# Recognition of Vps25 by a helical minibinder

The binder covered a largely helical surface near the N-terminus of vacuolar protein-sorting-associated protein 25 (Vps25), where aromatic and proline rings lay among polar and positively charged side chains.

Target sequence: MAMSFEWPWQYRFPPFFTLQPNVDTRQKQLAAWCSLVLSFCRLHKQSSMTVMEAQESPLFNNVKLQRKLPVESIQIVLEELRKKGNLEWLDKNKSSFLIMWRRPEEWGKLIYQWVSRSGQNNSVFTLYELTSGEDTEDEEFHGLDEATLLRALQALQQEHKAEIITVSDGRGVKFF

Starting binder, 70 residues: MKTKYKGWSIDNPDFVDLLVGFFNNLANSVADKASKGEATIDDVEVLAESAARVHEAFSLGAEDLRRRRQ

Predicted starting complex, target first:
């Protein structure tokens, strides 16, 4: 039996779907929305979406209440996530985005810990080996989309813990 | 299991403030529309549904407080 997503109390409350004019209430509303977006996307392993798809997603469209978060408000929530480092826009018009329910730095830490724990020498991997290889089947980053993986590796590179390199048919990474 | 709303707690002042803030804003908006003769059936139904959710939340809170006295 598939596990169902457990909705927070705010999702069942009709005014949650109307951006609140009071600053204090709106701040709490936006924090609740940001938390909901991340947990929903994490559970469904949905890392990218268009704003048009979001409008019809169960995330922002509560069919049972017959309430939708308006597109203007959706974009405000997404910008809050971007400010927190949990979202990156994929285009200049802000029509597609990448959700990072863990920030790139956090993913980088998990990957580096695995490399250290696996301990061997060499320390050069293809991107495929990290996300799809047998050795990582039990790791949370297994199955991570390439865009998020690259951002995680770039964060490690900035810390001098990895170097993204060219290998025979694509990109790889050397860990230090 | 006893909590109908995930994450709701009468002991968390931020949750109580948020719930009350949502409801007060909605109620004031509908009342303003009504004073101008502009309230719709949908406005009143949303307010009624919201009041039901407020009732449920505080009923759970009262139940929790009562249990602690026993």
């Amino acid at each position: 039996m598939a596990m169902s997503f457990e909705w927070p109390w705010q999702y069942r409350f009709p005014p949650f779907f109307t951006l609140q004019p009071n600053v204090d209430t709106r701040q709490k509303q936006l924090a609740a929305w940001c938390s909901l977006v991340l947990s929903f996307c994490r559970l469904h392993k949905q890392s990218s979406m268009t704003v048009m798809e979001a409008q019809e997603s169960p995330l922002f469209n509560n069919v049972k209440l017959q309430r939708k978060l308006p597109v203007e408000s959706i974009q405000i929530v997404l910008e809050e996530l971007r400010k927190k480092g949990n979202l990156e826009w994929l285009d200049k018009n802000k029509s597609s985005f990448l959700i990072m329910w863990r920030r790139p730095e956090e993913w980088g830490k998990l990957i580096y810990q695995w490399v250290s724990r696996s301990g061997q020498n060499n320390s050069v991997f293809t991107l495929y080996e990290l996300t799809s290889g047998e050795d990582t089947e039990d790791e949370e980053f297994h199955g991570l989309d390439e865009a998020t993986l690259l951002r995680a590796l770039q964060a490690l590179q900035q810390e001098h813990k990895a170097e993204i390199i060219t290998v025979s048919d694509g990109r790889g990474v050397k860990f230090f | 299991m006893k909590t109908k709303y995930k994450g709701w707690s009468i002991d968390n002042p931020d949750f109580v403030d948020l719930l009350v803030g949502f409801f007060n804003n909605l109620a004031n908006s509908v009342a303003d529309k009504a004073s101008k003769g502009e309230a719709t059936i949908d406005d009143v139904e949303v307010l009624a549904e919201s009041a039901a959710r407020v009732h449920e939340a505080f009923s759970l809170g009262a139940e929790d407080l009562r249990r602690r006295r026993q």

Binder helix 1 ran past the target's Trp9, Phe13, Pro15, Gln20 and Lys28, while helix 2 lay against the target segment from Arg12 to Pro15. A loop near the binder's N-terminus met the target around Glu6 to Trp9.

All structures and outcomes here were computed, and none was confirmed by experiment. Each variant carried one mutation in the template, the best design up to that point, and only improvements were carried forward.

## 1. Variant A57Y

Carrying A57Y, the binder formed a stronger predicted interaction with the target than the starting design did. Ala57, in helix 2, had made no consistent contact. The tyrosine lay against the target's Trp9 and hydrogen-bonded to its backbone, so the gain probably came from a side chain long enough to reach, with both a ring and a polar tip to offer. This variant became the template.

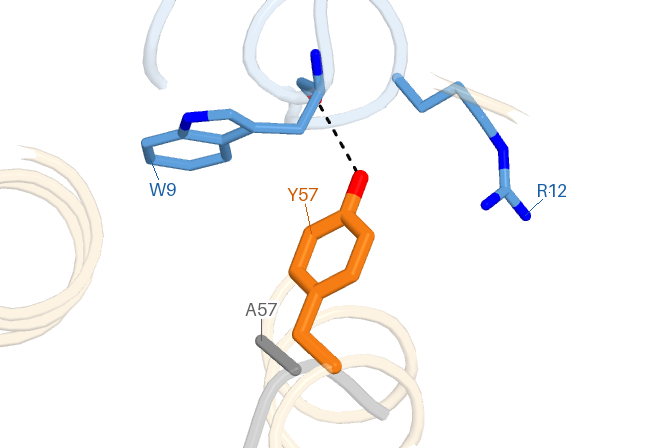
A57Y, with the old side chain in gray, the new one in orange, and target residues Trp9 and Arg12 in blue. In every panel, a dashed line is a polar contact in that particular model; the text follows the consensus of the predictions, so the two can differ.

## 2. Variant V46W

For the V46W variant, the computed strength of binding shrank. Val46 of helix 2 had only grazed the target's Pro14 and Arg67. Tryptophan pressed against both, reached target Thr18 and hydrogen-bonded to the Pro14 backbone. These added contacts did not explain the loss, although so large a ring may have been awkward to accommodate.

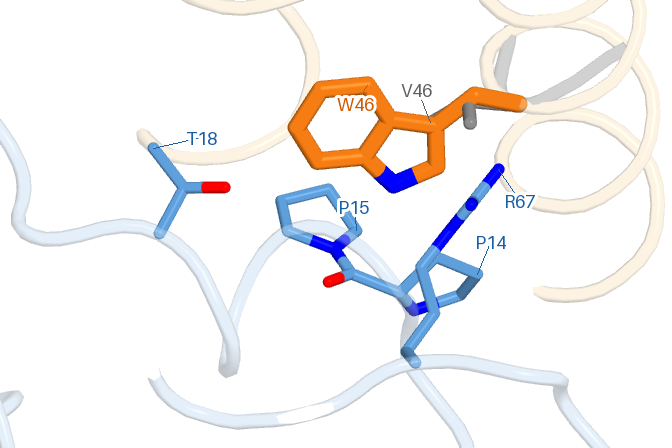
V46W beside target residues Pro14, Pro15, Thr18 and Arg67.

## 3. Variant L19K

Within helix 1, the L19K mutation greatly decreased predicted affinity. The binder's Leu19 had rested on the target's Trp9 and Phe13; with lysine there, the binder could not be placed reliably on the target. A likely cause was the cost of taking a charged group out of water and into a nonpolar site.

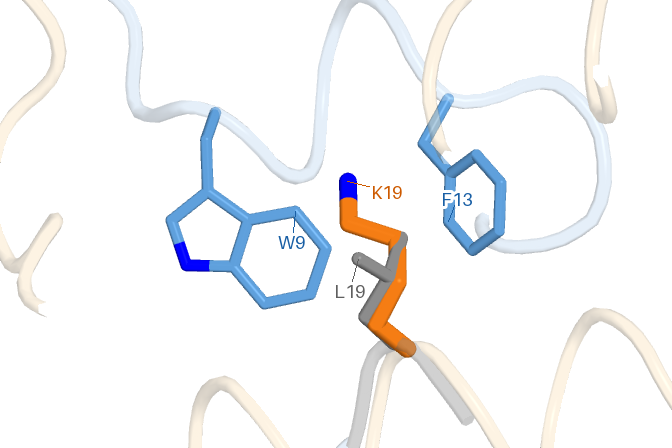
L19K with the target's Trp9 and Phe13.

## 4. Variant K6L

When K6L was assessed, the modelled binder performed like the template. Lys6, in the binder's loop, had formed backbone-to-backbone hydrogen bonds with the target's Trp7 and Trp9, and leucine kept them. The positive charge appeared dispensable, but without a gain the mutation was not retained.

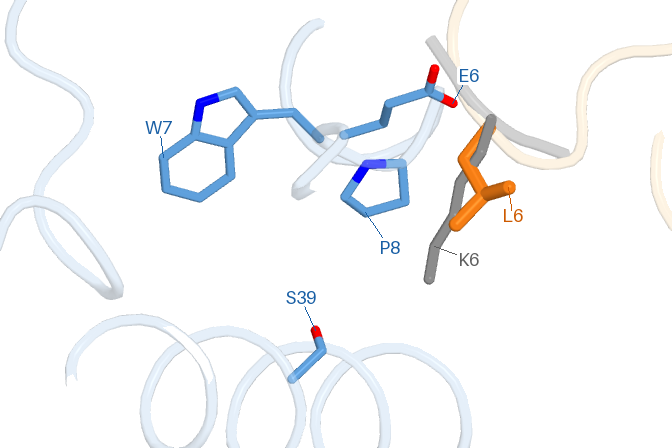
K6L near target residues Glu6, Trp7 and Pro8.

## 5. Variant N25L

N25L, compared with the template, was predicted to reduce affinity. Asn25 of helix 1 had hydrogen-bonded to the target's Gln20 and touched its Pro21. Leucine, similar in size, contacted both but had no amide to supply the bond, which suggested that polarity mattered here. Some contacts of the binder's loop also disappeared.

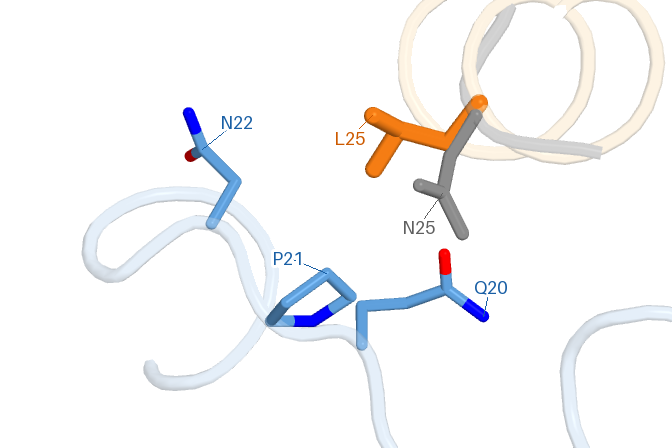
N25L alongside the target's Gln20, Pro21 and Asn22.

## 6. Variant K6I

With K6I included, the binder was expected to track the template closely. Isoleucine merely brushed target residues Trp7, Pro8 and Trp9, and the backbone hydrogen bonds of this loop position were gone. Either those bonds contributed little, or shifts elsewhere, such as binder Asp14 meeting target Lys28, made up for them.

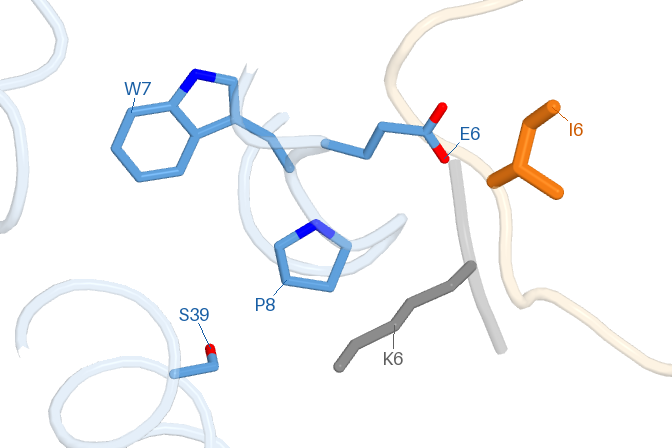
K6I with Glu6, Trp7 and Pro8 of the target.

## 7. Variant R53W

Carrying R53W, the binder had a far weaker predicted interaction than the template. Arg53 of helix 2 had packed against the target's Arg12 and Phe13, despite the closeness of two positive charges. Tryptophan removed that repulsion, yet no trustworthy arrangement of the complex emerged. The flexible arginine may have fitted a space that a rigid indole could not.

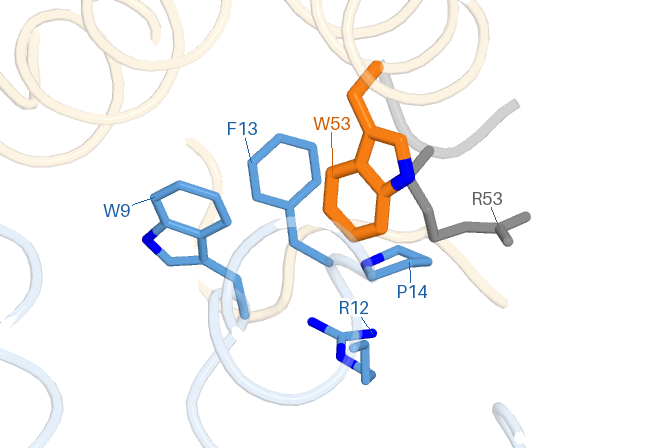
R53W among target residues Trp9, Arg12, Phe13 and Pro14.

## 8. Variant V46I

For the V46I variant, the computed strength of binding persisted. An extra carbon on helix 2 turned valine's glancing approach to target Arg67 into a packing contact, while binder Tyr5 lost touch with target Trp7 and Pro8. Taken with V46W, this suggested that added bulk at position 46 offered little.

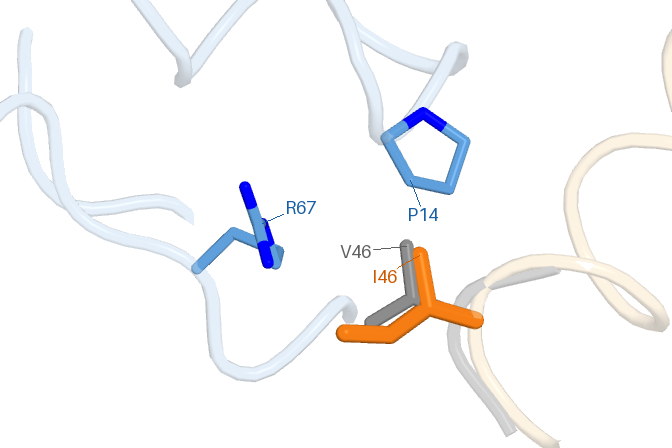
V46I beside the target's Pro14 and Arg67.

## 9. Variant S50K

Within helix 2, the S50K mutation sharply decreased predicted affinity. The binder's small Ser50 had sat against target Phe13 and Pro15, and the lysine variant had no well-defined binding position. There was probably too little room beside those rings for a long chain, and too little water for its charge.

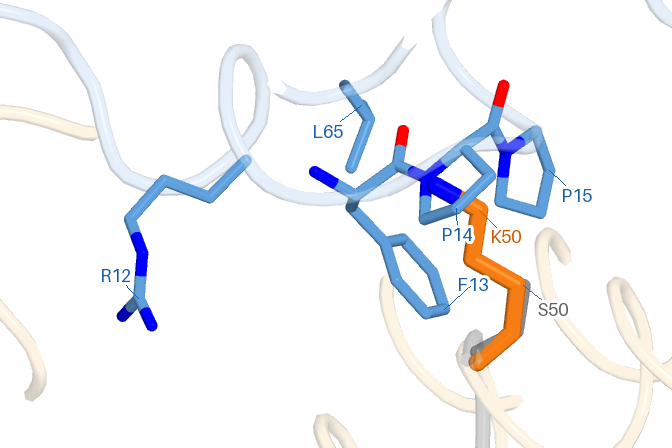
S50K, superimposed on the template's pose, with target residues Arg12, Phe13, Pro14, Pro15 and Leu65.

## 10. Variant L19Y

On assessment of L19Y, the modelled binder fell far short of the template. Tyrosine contacted target Trp9 and Phe13 from helix 1 just as leucine had, although the binder's loop lost contacts with target Trp7 and Pro8. Since an uncharged replacement also fared badly, shape or the burial of a hydroxyl may have mattered.

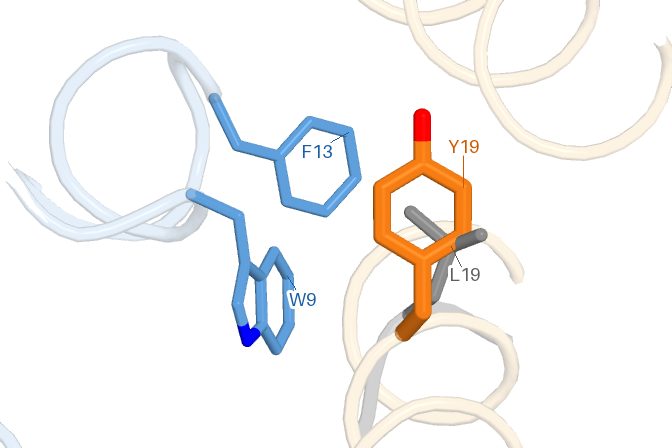
L19Y next to Trp9 and Phe13 of the target.

## 11. Variant F15R

F15R was predicted to preserve the template's affinity. Arginine took over the contact that Phe15 of helix 1 had made with target Trp9, plausibly because its flat, cationic end can also lie on an indole ring. The binder's loop lost the same contacts as in N25L and L19Y, so those losses alone were unlikely to explain either decline.

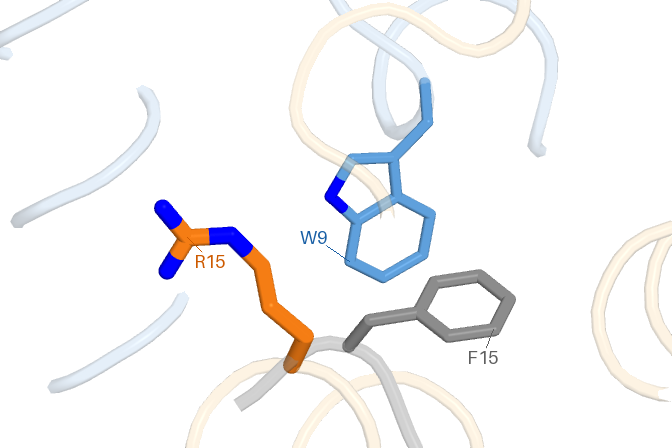
F15R with target residue Trp9.

## 12. Variant L26F

With L26F included, the binder was expected to underperform the template. Both side chains reached target Pro15 from helix 1, but in the variant binder Trp8 parted from target Trp9, and binder Tyr5 from target Trp7 and Pro8. The larger ring found no new partner and may have shifted the binder's seating.

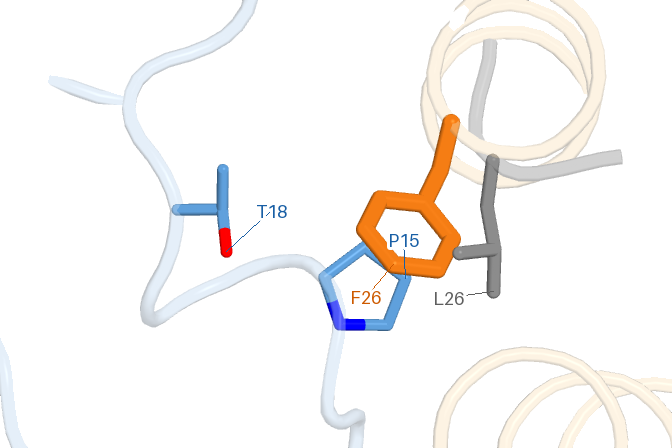
L26F near the target's Pro15 and Thr18.

## 13. Variant K6F

Carrying K6F, the binder formed a predicted interaction that matched the template's. Phenylalanine kept the loop's backbone hydrogen bonds and added packing against target Glu6, Trp7 and Pro8. As with leucine and isoleucine, the identity of this side chain seemed to count for little.

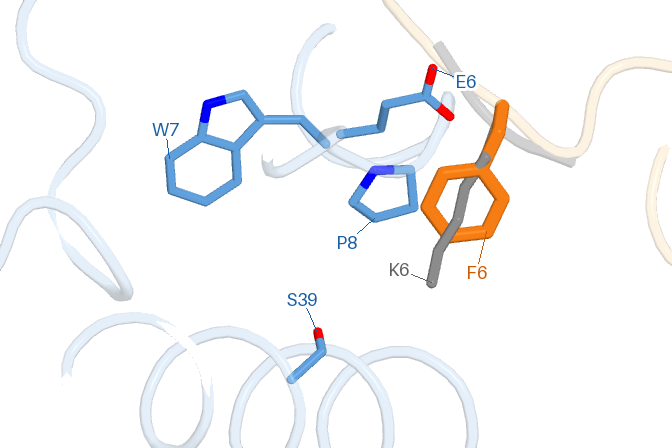
K6F alongside target residues Glu6, Trp7 and Pro8.

## 14. Variant E56F

For the E56F variant, computed binding weakened. Glu56 of helix 2 had formed a salt bridge with target Arg12, whereas phenylalanine found no stable partner, and binder Glu49 also lost its contact with target Leu65. The acid was probably useful because Arg12 had another positive charge, binder Arg53, close by.

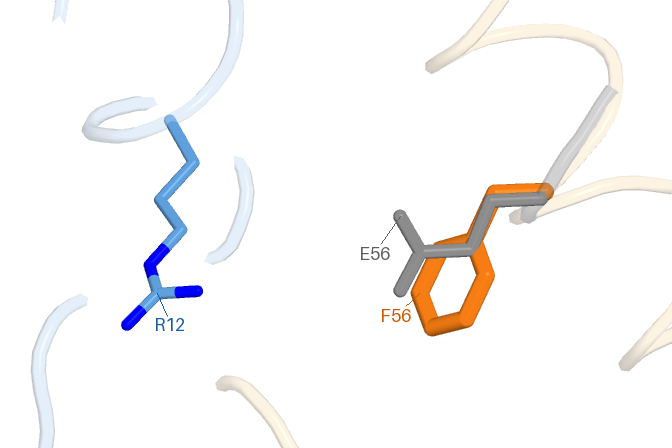
E56F with the target's Arg12.

## 15. Variant L19R

Within the binder, L19R greatly decreased predicted affinity. Leucine's packing against target Trp9 and Phe13 gave way to a complex of uncertain geometry. Arginine had been tolerated one turn earlier in helix 1, but position 19, which also accepted neither lysine nor tyrosine, appeared to need a compact nonpolar group.

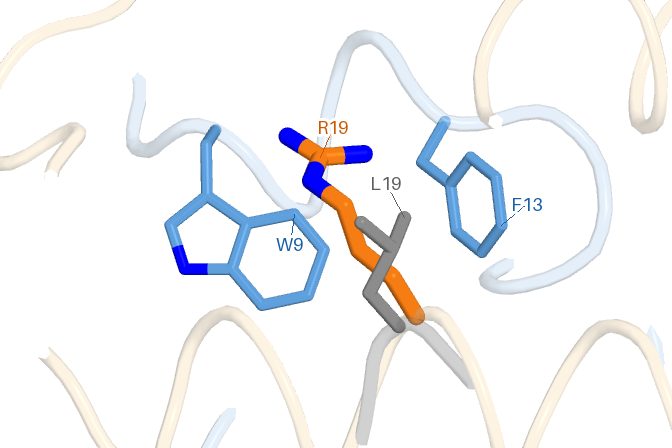
L19R beside target residues Trp9 and Phe13.

## 16. Variant D17L

When D17L was assessed, the modelled binder performed much like the template. Asp17 of helix 1 gave up a salt bridge to target Lys28, and leucine made no lasting contact in its place. Unlike the pair broken by E56F, this one may have barely repaid the cost of displacing water from its charges.

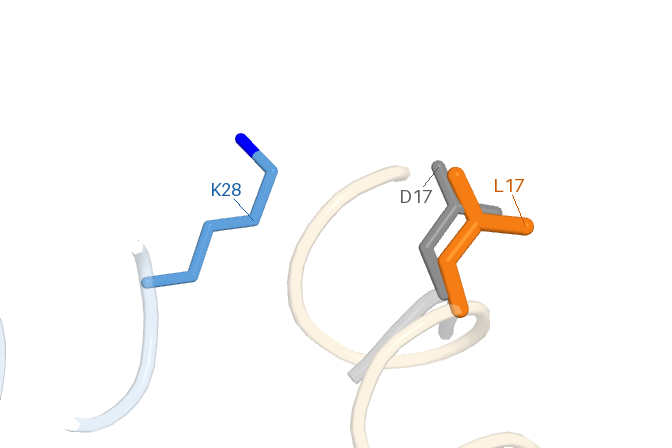
D17L near Lys28 of the target.

## 17. Variant L18Y

L18Y, compared with the template, was predicted to reduce affinity severely. Leu18 of helix 1 had nestled among target Trp9, Thr25 and Lys28. The variant's placement was too uncertain for contacts to be assigned, but a longer, rigid ring with a polar tip plausibly overfilled the site.

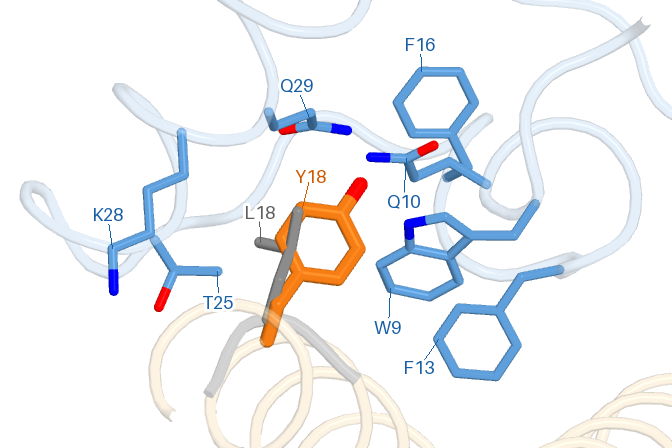
L18Y among the target's Trp9, Phe16, Thr25, Lys28 and Gln29.

## 18. Variant F22M

With F22M included, the binder was expected to outbind the template by a wide margin. Methionine kept this helix 1 position's contacts with target Phe13, Pro15, Phe16 and Gln20, while target Gln29 met binder Leu18 instead. Binder Phe15 and Asp17 gained packing against target Gln10 and Lys28, respectively, and binder Lys6 lost its backbone hydrogen bonds. The slimmer, flexible side chain may have let the helix settle more snugly, and the mutation was kept.

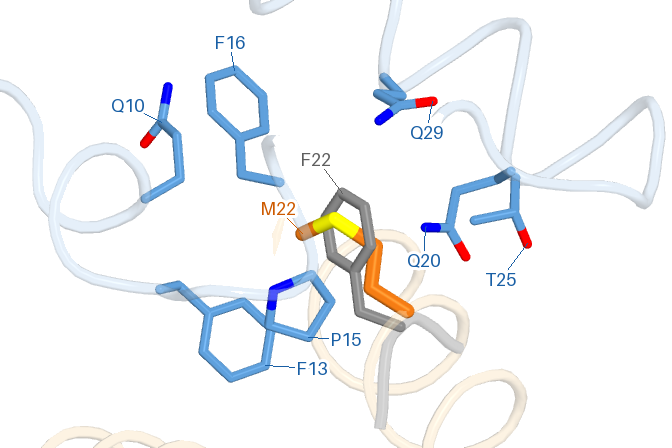
F22M with target residues Phe13, Pro15, Phe16, Gln20 and Gln29.

## The resulting complex and the target's preferences

The best design combined A57Y and F22M, and its predicted binding far exceeded that of the starting binder.

Final sequence: MKTKYKGWSIDNPDFVDLLVGMFNNLANSVADKASKGEATIDDVEVLAESAARVHEYFSLGAEDLRRRRQ

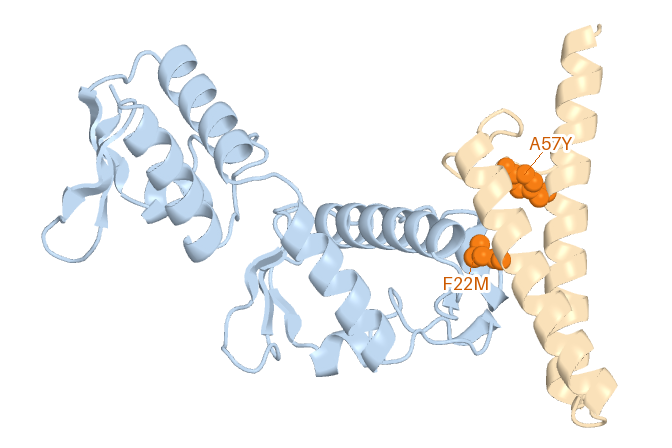
The whole complex, with the target in pale blue, the binder in pale orange, and the F22M and A57Y side chains as orange spheres.

The predictions favored medium-sized nonpolar side chains along binder helix 1, facing the target's patch of rings and its rim: leucine at 18, 19 and 26, and methionine at 22. Aromatic residues did worse at all four positions, despite the aromatic character of the target. On helix 2, they favored a small serine over lysine at 50, arginine over tryptophan at 53, and a tyrosine at 57 that could reach target Trp9.

The polar pairings that appeared worth keeping joined binder Asn25 to target Gln20 and binder Glu56 to target Arg12. Binder positions 6, 15 and 17 tolerated the replacements tried, and position 46 accepted isoleucine but did worse with tryptophan. Above all, the predictions favored keeping long, positively charged side chains out of binder positions 19 and 50, and large rings out of 18, 19 and 53.